# Side-chain swaps in a nanobody against a thioredoxin-like protein

The starting design is a 124-residue nanobody (VHH) that sits against a strand and the neighbouring surface of its target, a thioredoxin-like fold domain-containing protein from Candidatus Micrarchaeota.

Target sequence: MDPIFIEVITSPNCPHSPKALKVAREIITKCKFPVILQESSIITEEGQIRAYEFNVDSTPAILINGRVAFVGVPTADELRNAVMEVKEKEEDRNTYFF

Starting design: QVQLQESGGGLEQAGDSLRLSCAASGLTSSKYLMGWFRQAPGKEREFVAYINTELDFTYYTNSVKGRFTISRDNAKNTVYLQMNSLKPEDTAVYYCARIVPRPGSTRPGLKYYWGQGTQVTVSS

Modelled complex:
Amino acid sequence: MDPIFIEVITSPNCPHSPKALKVAREIITKCKFPVILQESSIITEEGQIRAYEFNVDSTPAILINGRVAFVGVPTADELRNAVMEVKEKEEDRNTYFF
Amino acid sequence: QVQLQESGGGLEQAGDSLRLSCAASGLTSSKYLMGWFRQAPGKEREFVAYINTELDFTYYTNSVKGRFTISRDNAKNTVYLQMNSLKPEDTAVYYCARIVPRPGSTRPGLKYYWGQGTQVTVSS
């Protein structure tokens, strides 16, 4: 089964960026399937490129499998629900066998 | 850009240990997630393990928990897979991979950068 990829795009002077990352860490420790978490800070060239590629112009932003799911800080339940929706769609694709 | 090279595969007997290495080049940040996948003959490639030392988080697929340990040397941009108590079921080509979400695609925005693979064969 492919992992679910969560990316949090952050900035160093944003007081909400650490909160978004904390929420992401909390929900992934409870998942019973592979979840990859990455922080992409716009202080780095790579983080700037990531923000540009996804048209992210406000931090924090949370991407799930390369799609913006939230701008700002979701609740843990909101993030978990969004992750579970993506997981269900991925399982439908991954179970396409005859 | 990113190039991944696995090494350390070989022929082992059940109960033996083996350490795989994945050296990455072309990375500009140590924060890129790299992990291990494997593909046994006639089976689909499956996720084995990953590590994110900055978030103090690891994942192991159930069949390897307690036997395999993933680690990372950020100074060398190298990820290791220590494989203890090997079983014949662990026989596969082991791939190091970097996973990058990208906008729009046939998979929901994920792109995989694969190494060439290293063969691990475990005989009983």

Residues are numbered sequentially along each chain, without an antibody numbering scheme. The binder's CDR2 lies along target residues P34 to L37, using Y50, N52, L55 and Y59, while its F57 leans on target I28 and T29. Binder L33 and I99 meet target I36, framework F47 covers target P3 and P34, and CDR3 residues P101 and L110 rest on target F5.

All structures and outcomes here are computed predictions that no measurement has verified. Each step makes a swap in the working design, the best design up to that point.

## Step 1: R102->N

With R102->N, the predicted hold of the binder on the target is essentially unchanged. This CDR3 arginine has no stable contact, and asparagine only grazes target R50, so there appears to be little to lose or gain. The working design keeps R102.

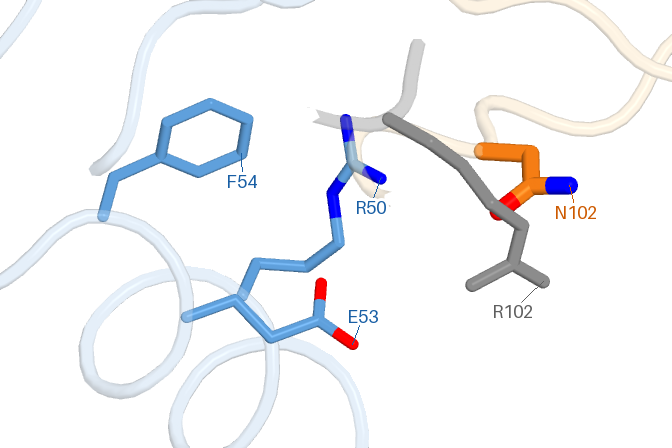
R102->N near target R50, E53 and F54, with the old side chain in gray, the new one in orange and target residues in blue. Each close-up shows one of several predicted models, with close polar atoms joined by dashes; the description keeps to bonds found in a majority of the models.

## Step 2: Y32->D

As a result of Y32->D, predicted affinity toward the target is gained. Neither residue at this CDR1 position touches the target consistently, so direct contacts do not explain the gain. An indirect effect of the small acidic side chain on the loop is possible. D32 enters the working design.

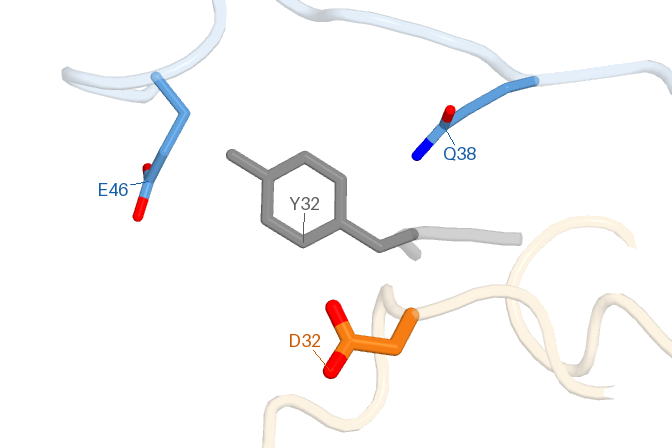
Y32->D with target Q38 and E46.

## Step 3: L33->T

Computed for L33->T: weaker binding to the target. The CDR1 leucine spans target I36 and Q38, whereas the shorter, more polar threonine reaches only I36. Elsewhere, binder G109 gains a main-chain hydrogen bond with target N65, but binder F47 leaves target P3, and binder Y50 and R102 lose hydrogen bonds to target L37 and R50, respectively. Leucine probably helps seat the binder on the strand, and it stays.

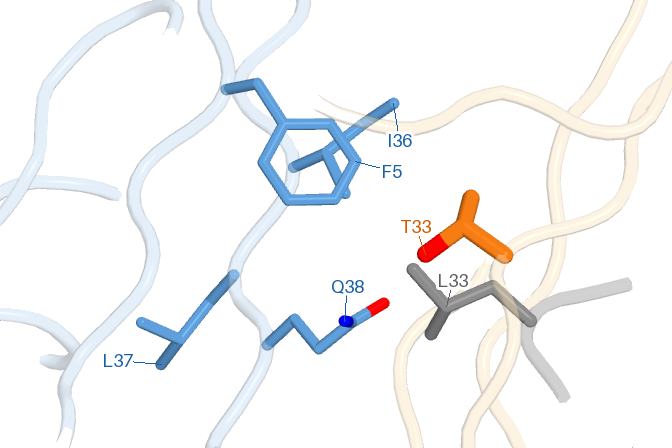
L33->T with target F5, I36, L37 and Q38.

## Step 4: K31->N

The K31->N variant shows poorer predicted binding. The CDR1 lysine only brushes target Q38 and T44, and asparagine makes no lasting contact. Lysine's reach or charge may matter, although such faint contacts explain little. K31 is retained.

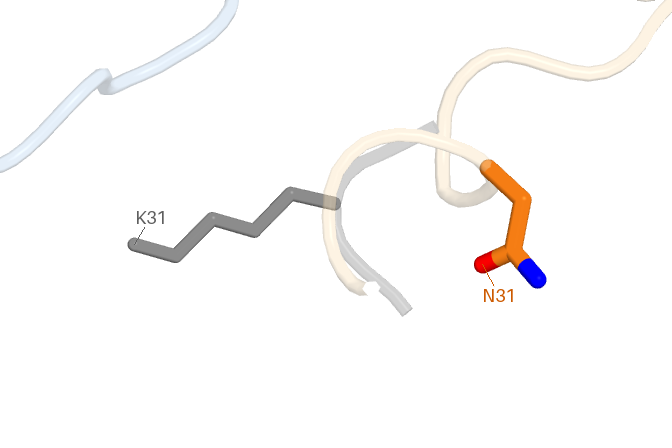
K31->N, with the old binder laid onto the new pose and no target residue close enough to draw.

## Step 5: D56->S

The D56->S variant is set against the working design, and its modelled binding is indistinguishable. Both residues at this CDR2 position merely skim target R25. Aspartate could in principle pair with that arginine, but its charge seems to contribute little here. The swap is not carried forward.

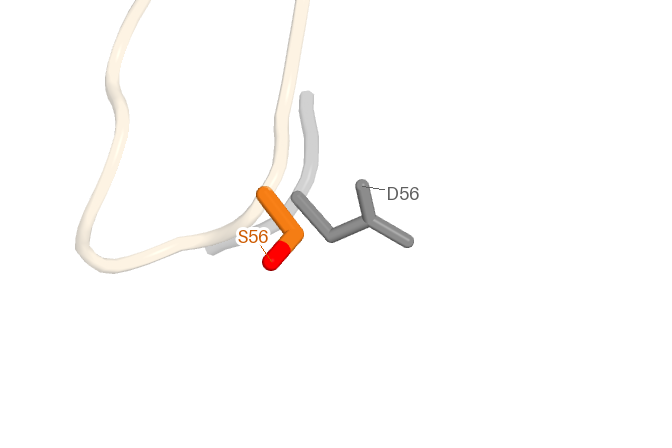
D56->S, with no target residue close enough to draw.

## Step 6: L55->D

With L55->D, the predicted hold on the target loosens sharply. In CDR2, leucine lies across target L37, Q38 and E39, while its backbone hydrogen-bonds to target R25. The variant cannot be placed reliably, so its contacts are unknown. Aspartate would remove a nonpolar surface and bring negative charge near target E39, both plausibly costly. L55 stays.

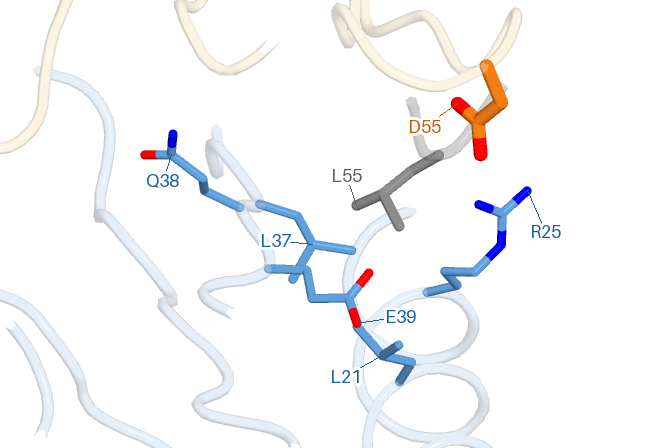
L55->D laid onto the earlier design's pose, with target R25, L37, Q38 and E39.

## Step 7: P103->N

As a result of P103->N, some predicted affinity is lost. Both residues at this CDR3 position lightly touch target R50 and E53. The flanking binder residues R102 and G104, however, lose their backbone hydrogen bonds to those helix residues. Binder L33 and L110 gain contacts with target F5 and P3, apparently without compensating. Proline's rigid ring may hold the neighbouring backbone in a bonding shape, and P103 is kept.

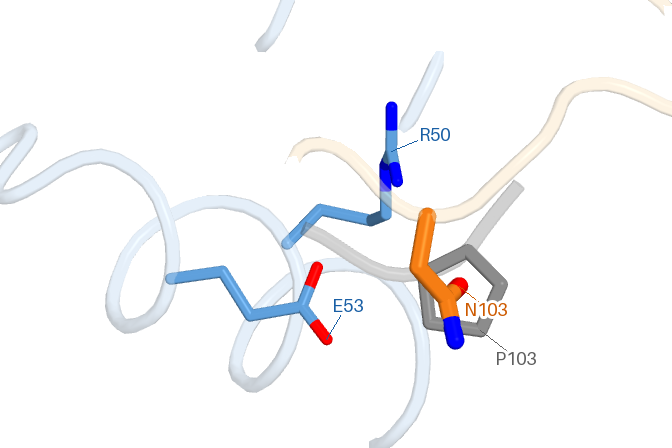
P103->N with target R50 and E53.

## Step 8: Y50->W

Computed for Y50->W: much weaker binding to the target. This CDR2 tyrosine rests against target V35 and I36 and hydrogen-bonds to the backbone of V35 and L37. With tryptophan, no dependable binding arrangement emerges. The larger ring lacks the hydroxyl and probably cannot match tyrosine's fit against the strand. Y50 remains.

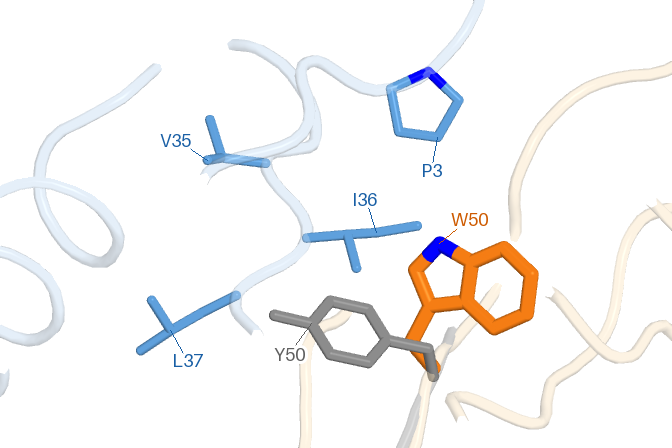
Y50->W laid onto the earlier design's pose, with target P3, V35, I36 and L37.

## Step 9: L55->S

The L55->S variant shows far poorer predicted binding. Leucine covers target L37 to E39, whereas the serine variant has no well-defined position on the target. Because serine is uncharged, repulsion alone is unlikely to explain the earlier aspartate result. Loss of leucine's nonpolar bulk fits both, and the working design keeps it.

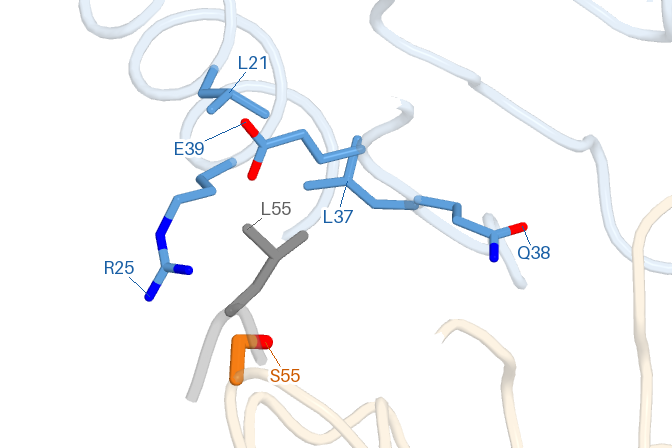
L55->S laid onto the earlier design's pose, with target R25, L37, Q38 and E39.

## Step 10: Y59->R

Set against the working design, the Y59->R variant is far inferior in computed binding. The CDR2 tyrosine lies against target I28 and P34 and hydrogen-bonds to the backbone of target F33. The variant's placement is uncertain, leaving no new contacts to examine. A flexible, charged arginine probably suits this largely nonpolar patch poorly. Y59 is retained.

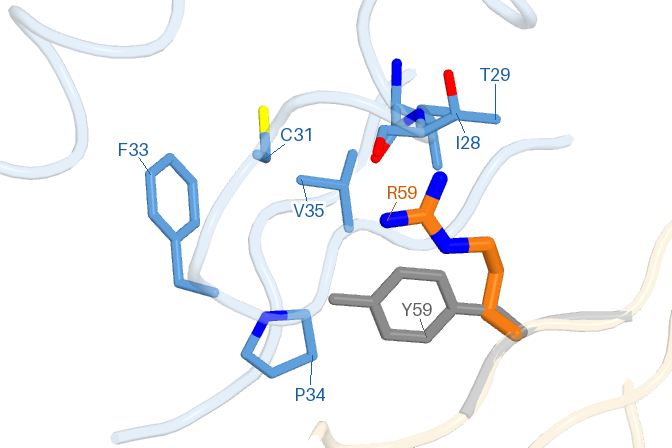
Y59->R laid onto the earlier design's pose, with target I28, F33, P34 and V35.

## Step 11: F57->L

With F57->L, the predicted hold of the binder on the target tightens. Phenylalanine at this CDR2 position touches target I28 on a helix, while leucine meets target L37 on the strand. The smaller, branched side chain stays hydrophobic and may fit more easily beside binder L55, which contacts the same residue. L57 joins D32 in the working design.

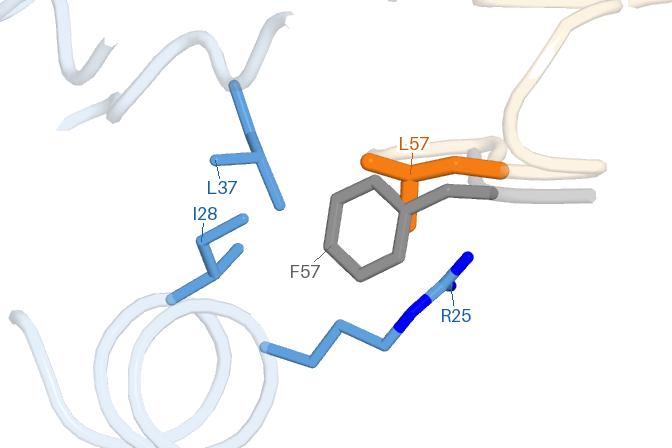
F57->L with target R25, I28 and L37.

## Step 12: K31->N in the L57 background

As a result of K31->N, now made alongside L57, much predicted affinity is lost. In this working design the lysine forms a salt bridge with target E46. Neutral asparagine cannot replace that pairing and instead makes a backbone hydrogen bond to target Q38.

Binder Y59 also loses its contacts with target I28 and F33, and binder I99 leaves target I36, while binder L33, L55 and P101 pick up target F5, E39 and R50, respectively. The broken salt bridge may explain why the swap costs more than in step 4. K31 stays.

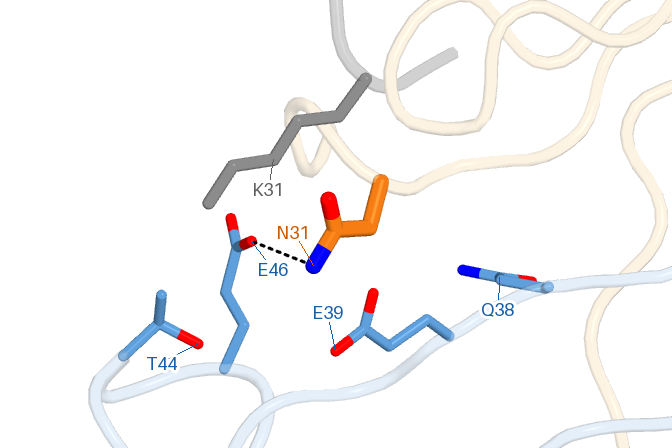
K31->N with target Q38, E39, T44 and E46.

## Step 13: Y59->L

Computed for Y59->L: essentially unaltered binding to the target. Leucine keeps the contact with target I28, trades P34 for V35 and gives up the hydrogen bond to the F33 backbone. Taken with the arginine result, this suggests that nonpolar contact matters more here than the hydroxyl. The working design keeps Y59.

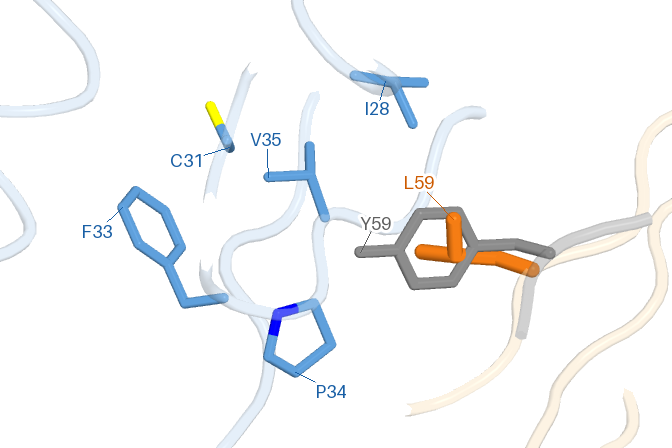
Y59->L with target I28, F33, P34 and V35.

## Step 14: G104->Y

The G104->Y variant shows about the same predicted binding. The CDR3 glycine hydrogen-bonds through its backbone to target E53, whereas tyrosine lies against target E53 and F54. There is apparently room for a ring beside this helix, and the added surface may offset the lost bond. The swap is not adopted.

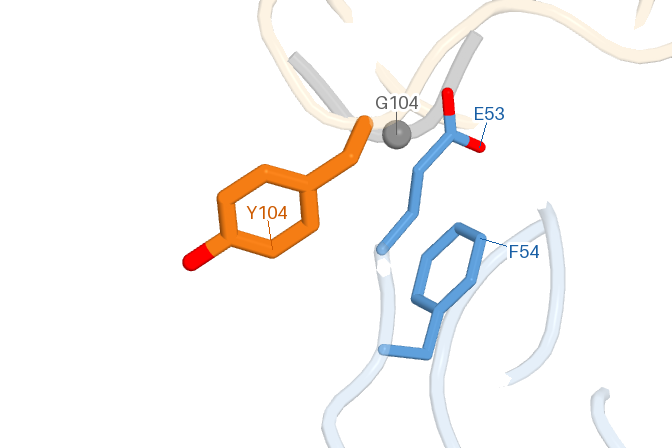
G104->Y with target E53 and F54.

## Step 15: P101->L

The P101->L variant is set against the working design, and its predicted binding is far inferior. The CDR3 proline rests on target F5, and leucine extends this contact to E7 and G66. Binder L33, L55 and P108 also gain contacts with target F5, E39 and R67, respectively.

In exchange, binder Y59 and G104 lose their hydrogen bonds to target F33 and E53, and binder I99 parts from target I36. Proline probably maintains a loop shape that serves the wider interface better than the added contacts do. P101 is kept.

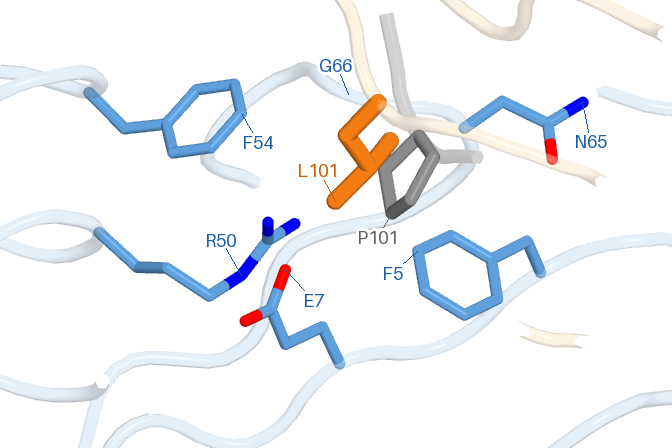
P101->L, with the old binder laid onto the new pose, near target F5, E7 and G66.

## Step 16: L55->G

With L55->G, the modelled hold on the target loosens greatly. Leucine here covers target L37 and Q38 and bonds through its backbone to target R25, while the glycine variant yields no trustworthy pose. Glycine could in principle make that backbone bond, so the result, like those for aspartate and serine, points to a need for the hydrophobic side chain. L55 remains.

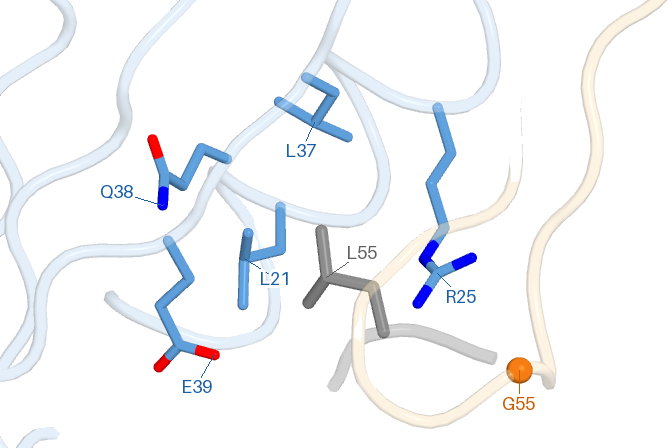
L55->G laid onto the earlier design's pose, with target R25, L37, Q38 and E39.

## Step 17: I99->F

As a result of I99->F, predicted affinity is neither clearly gained nor lost. Both side chains at this CDR3 position meet target I36. The site seems to accept either a branched or an aromatic hydrophobe, with no reward for extra size. I99 stays in the working design.

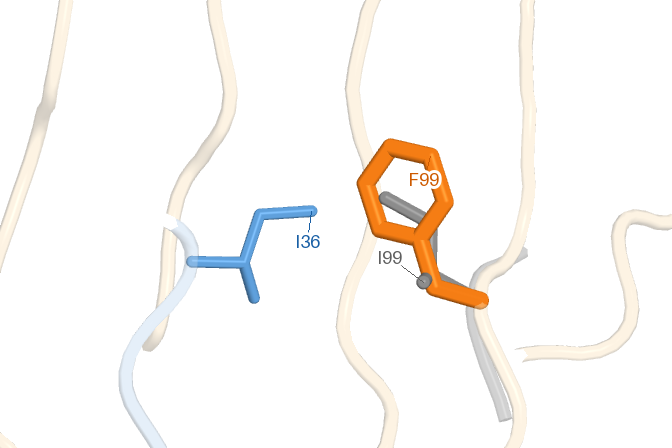
I99->F with target I36.

## Step 18: P101->E

Computed for P101->E: weaker binding to the target. Where proline touches only target F5, glutamate also reaches E7, F54 and G66, forms a salt bridge with R50 and hydrogen-bonds to the G66 backbone. Its charge, however, lies close to that of the acidic target E7.

The pose shifts, and binder K31, L33 and P103 settle against target E46, F5 and E53, respectively. Binder Y59 and R102 lose their hydrogen bonds to target F33 and R50, and binder I99 loses target I36. As with leucine, local gains seem to come at the expense of the overall fit, though the salt bridge may soften the loss. P101 is retained.

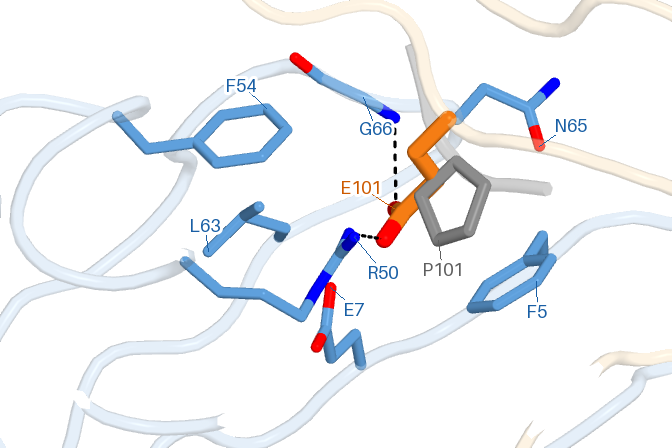
P101->E, with the old binder laid onto the new pose, near target F5, E7, R50, F54 and G66.

## Step 19: G109->A

The G109->A variant shows better predicted binding. The CDR3 glycine scarcely reaches target N65, whereas alanine sits against this loop residue. The methyl group may fill a small gap and limit backbone flexibility. The gain comes even though binder P108 leaves target G66 and binder R107 approaches the like charges of target R67 and R93. A109 is carried forward.

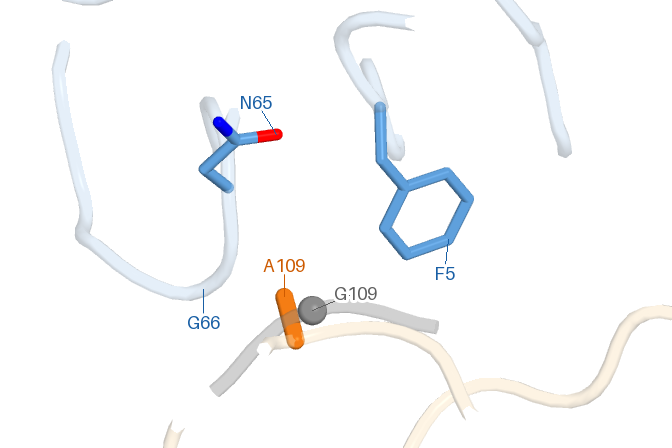
G109->A with target F5, N65 and G66.

## The design with Y32->D, F57->L and G109->A

The best design overall combines these three swaps. It is predicted to bind far better than the starting design, and its interface is modelled with confidence.

Final design: QVQLQESGGGLEQAGDSLRLSCAASGLTSSKDLMGWFRQAPGKEREFVAYINTELDLTYYTNSVKGRFTISRDNAKNTVYLQMNSLKPEDTAVYYCARIVPRPGSTRPALKYYWGQGTQVTVSS

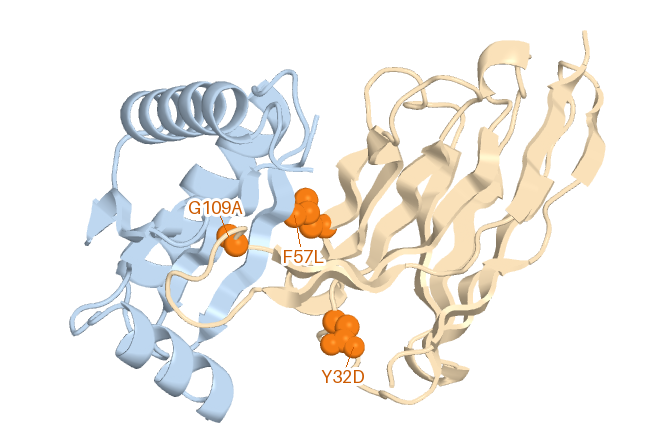
The whole final complex, with the target in pale blue, the binder in pale orange and the side chains that differ from the start as orange spheres.

## What this target wants from a binder

The predictions favor a CDR2 that covers the target strand from V35 to Q38 with nonpolar side chains while binder Y50 and N52 hydrogen-bond to its backbone. The preferred binder residues are tyrosine over tryptophan at 50, leucine at 55 and 57, and tyrosine or leucine at 59. Around this core, they favor leucine at 33, a hydrophobe such as isoleucine or phenylalanine at 99, and lysine at 31, which can reach target E46. Aspartate is favored at 32 for reasons the contacts leave open.

In CDR3, the predictions favor proline at 101 and 103, probably for loop shape, and alanine at 109 against target N65. Binder F37 and F47 on target P3, and binder L110 on target F5, add nonpolar contacts whose importance is untested.

The swaps to avoid are small or charged residues at 55, arginine at 59, shorter polar residues at 31 and 33, and replacements for the prolines at 101 and 103. A side chain that adds contacts of its own can still lower predicted affinity when contacts elsewhere are lost.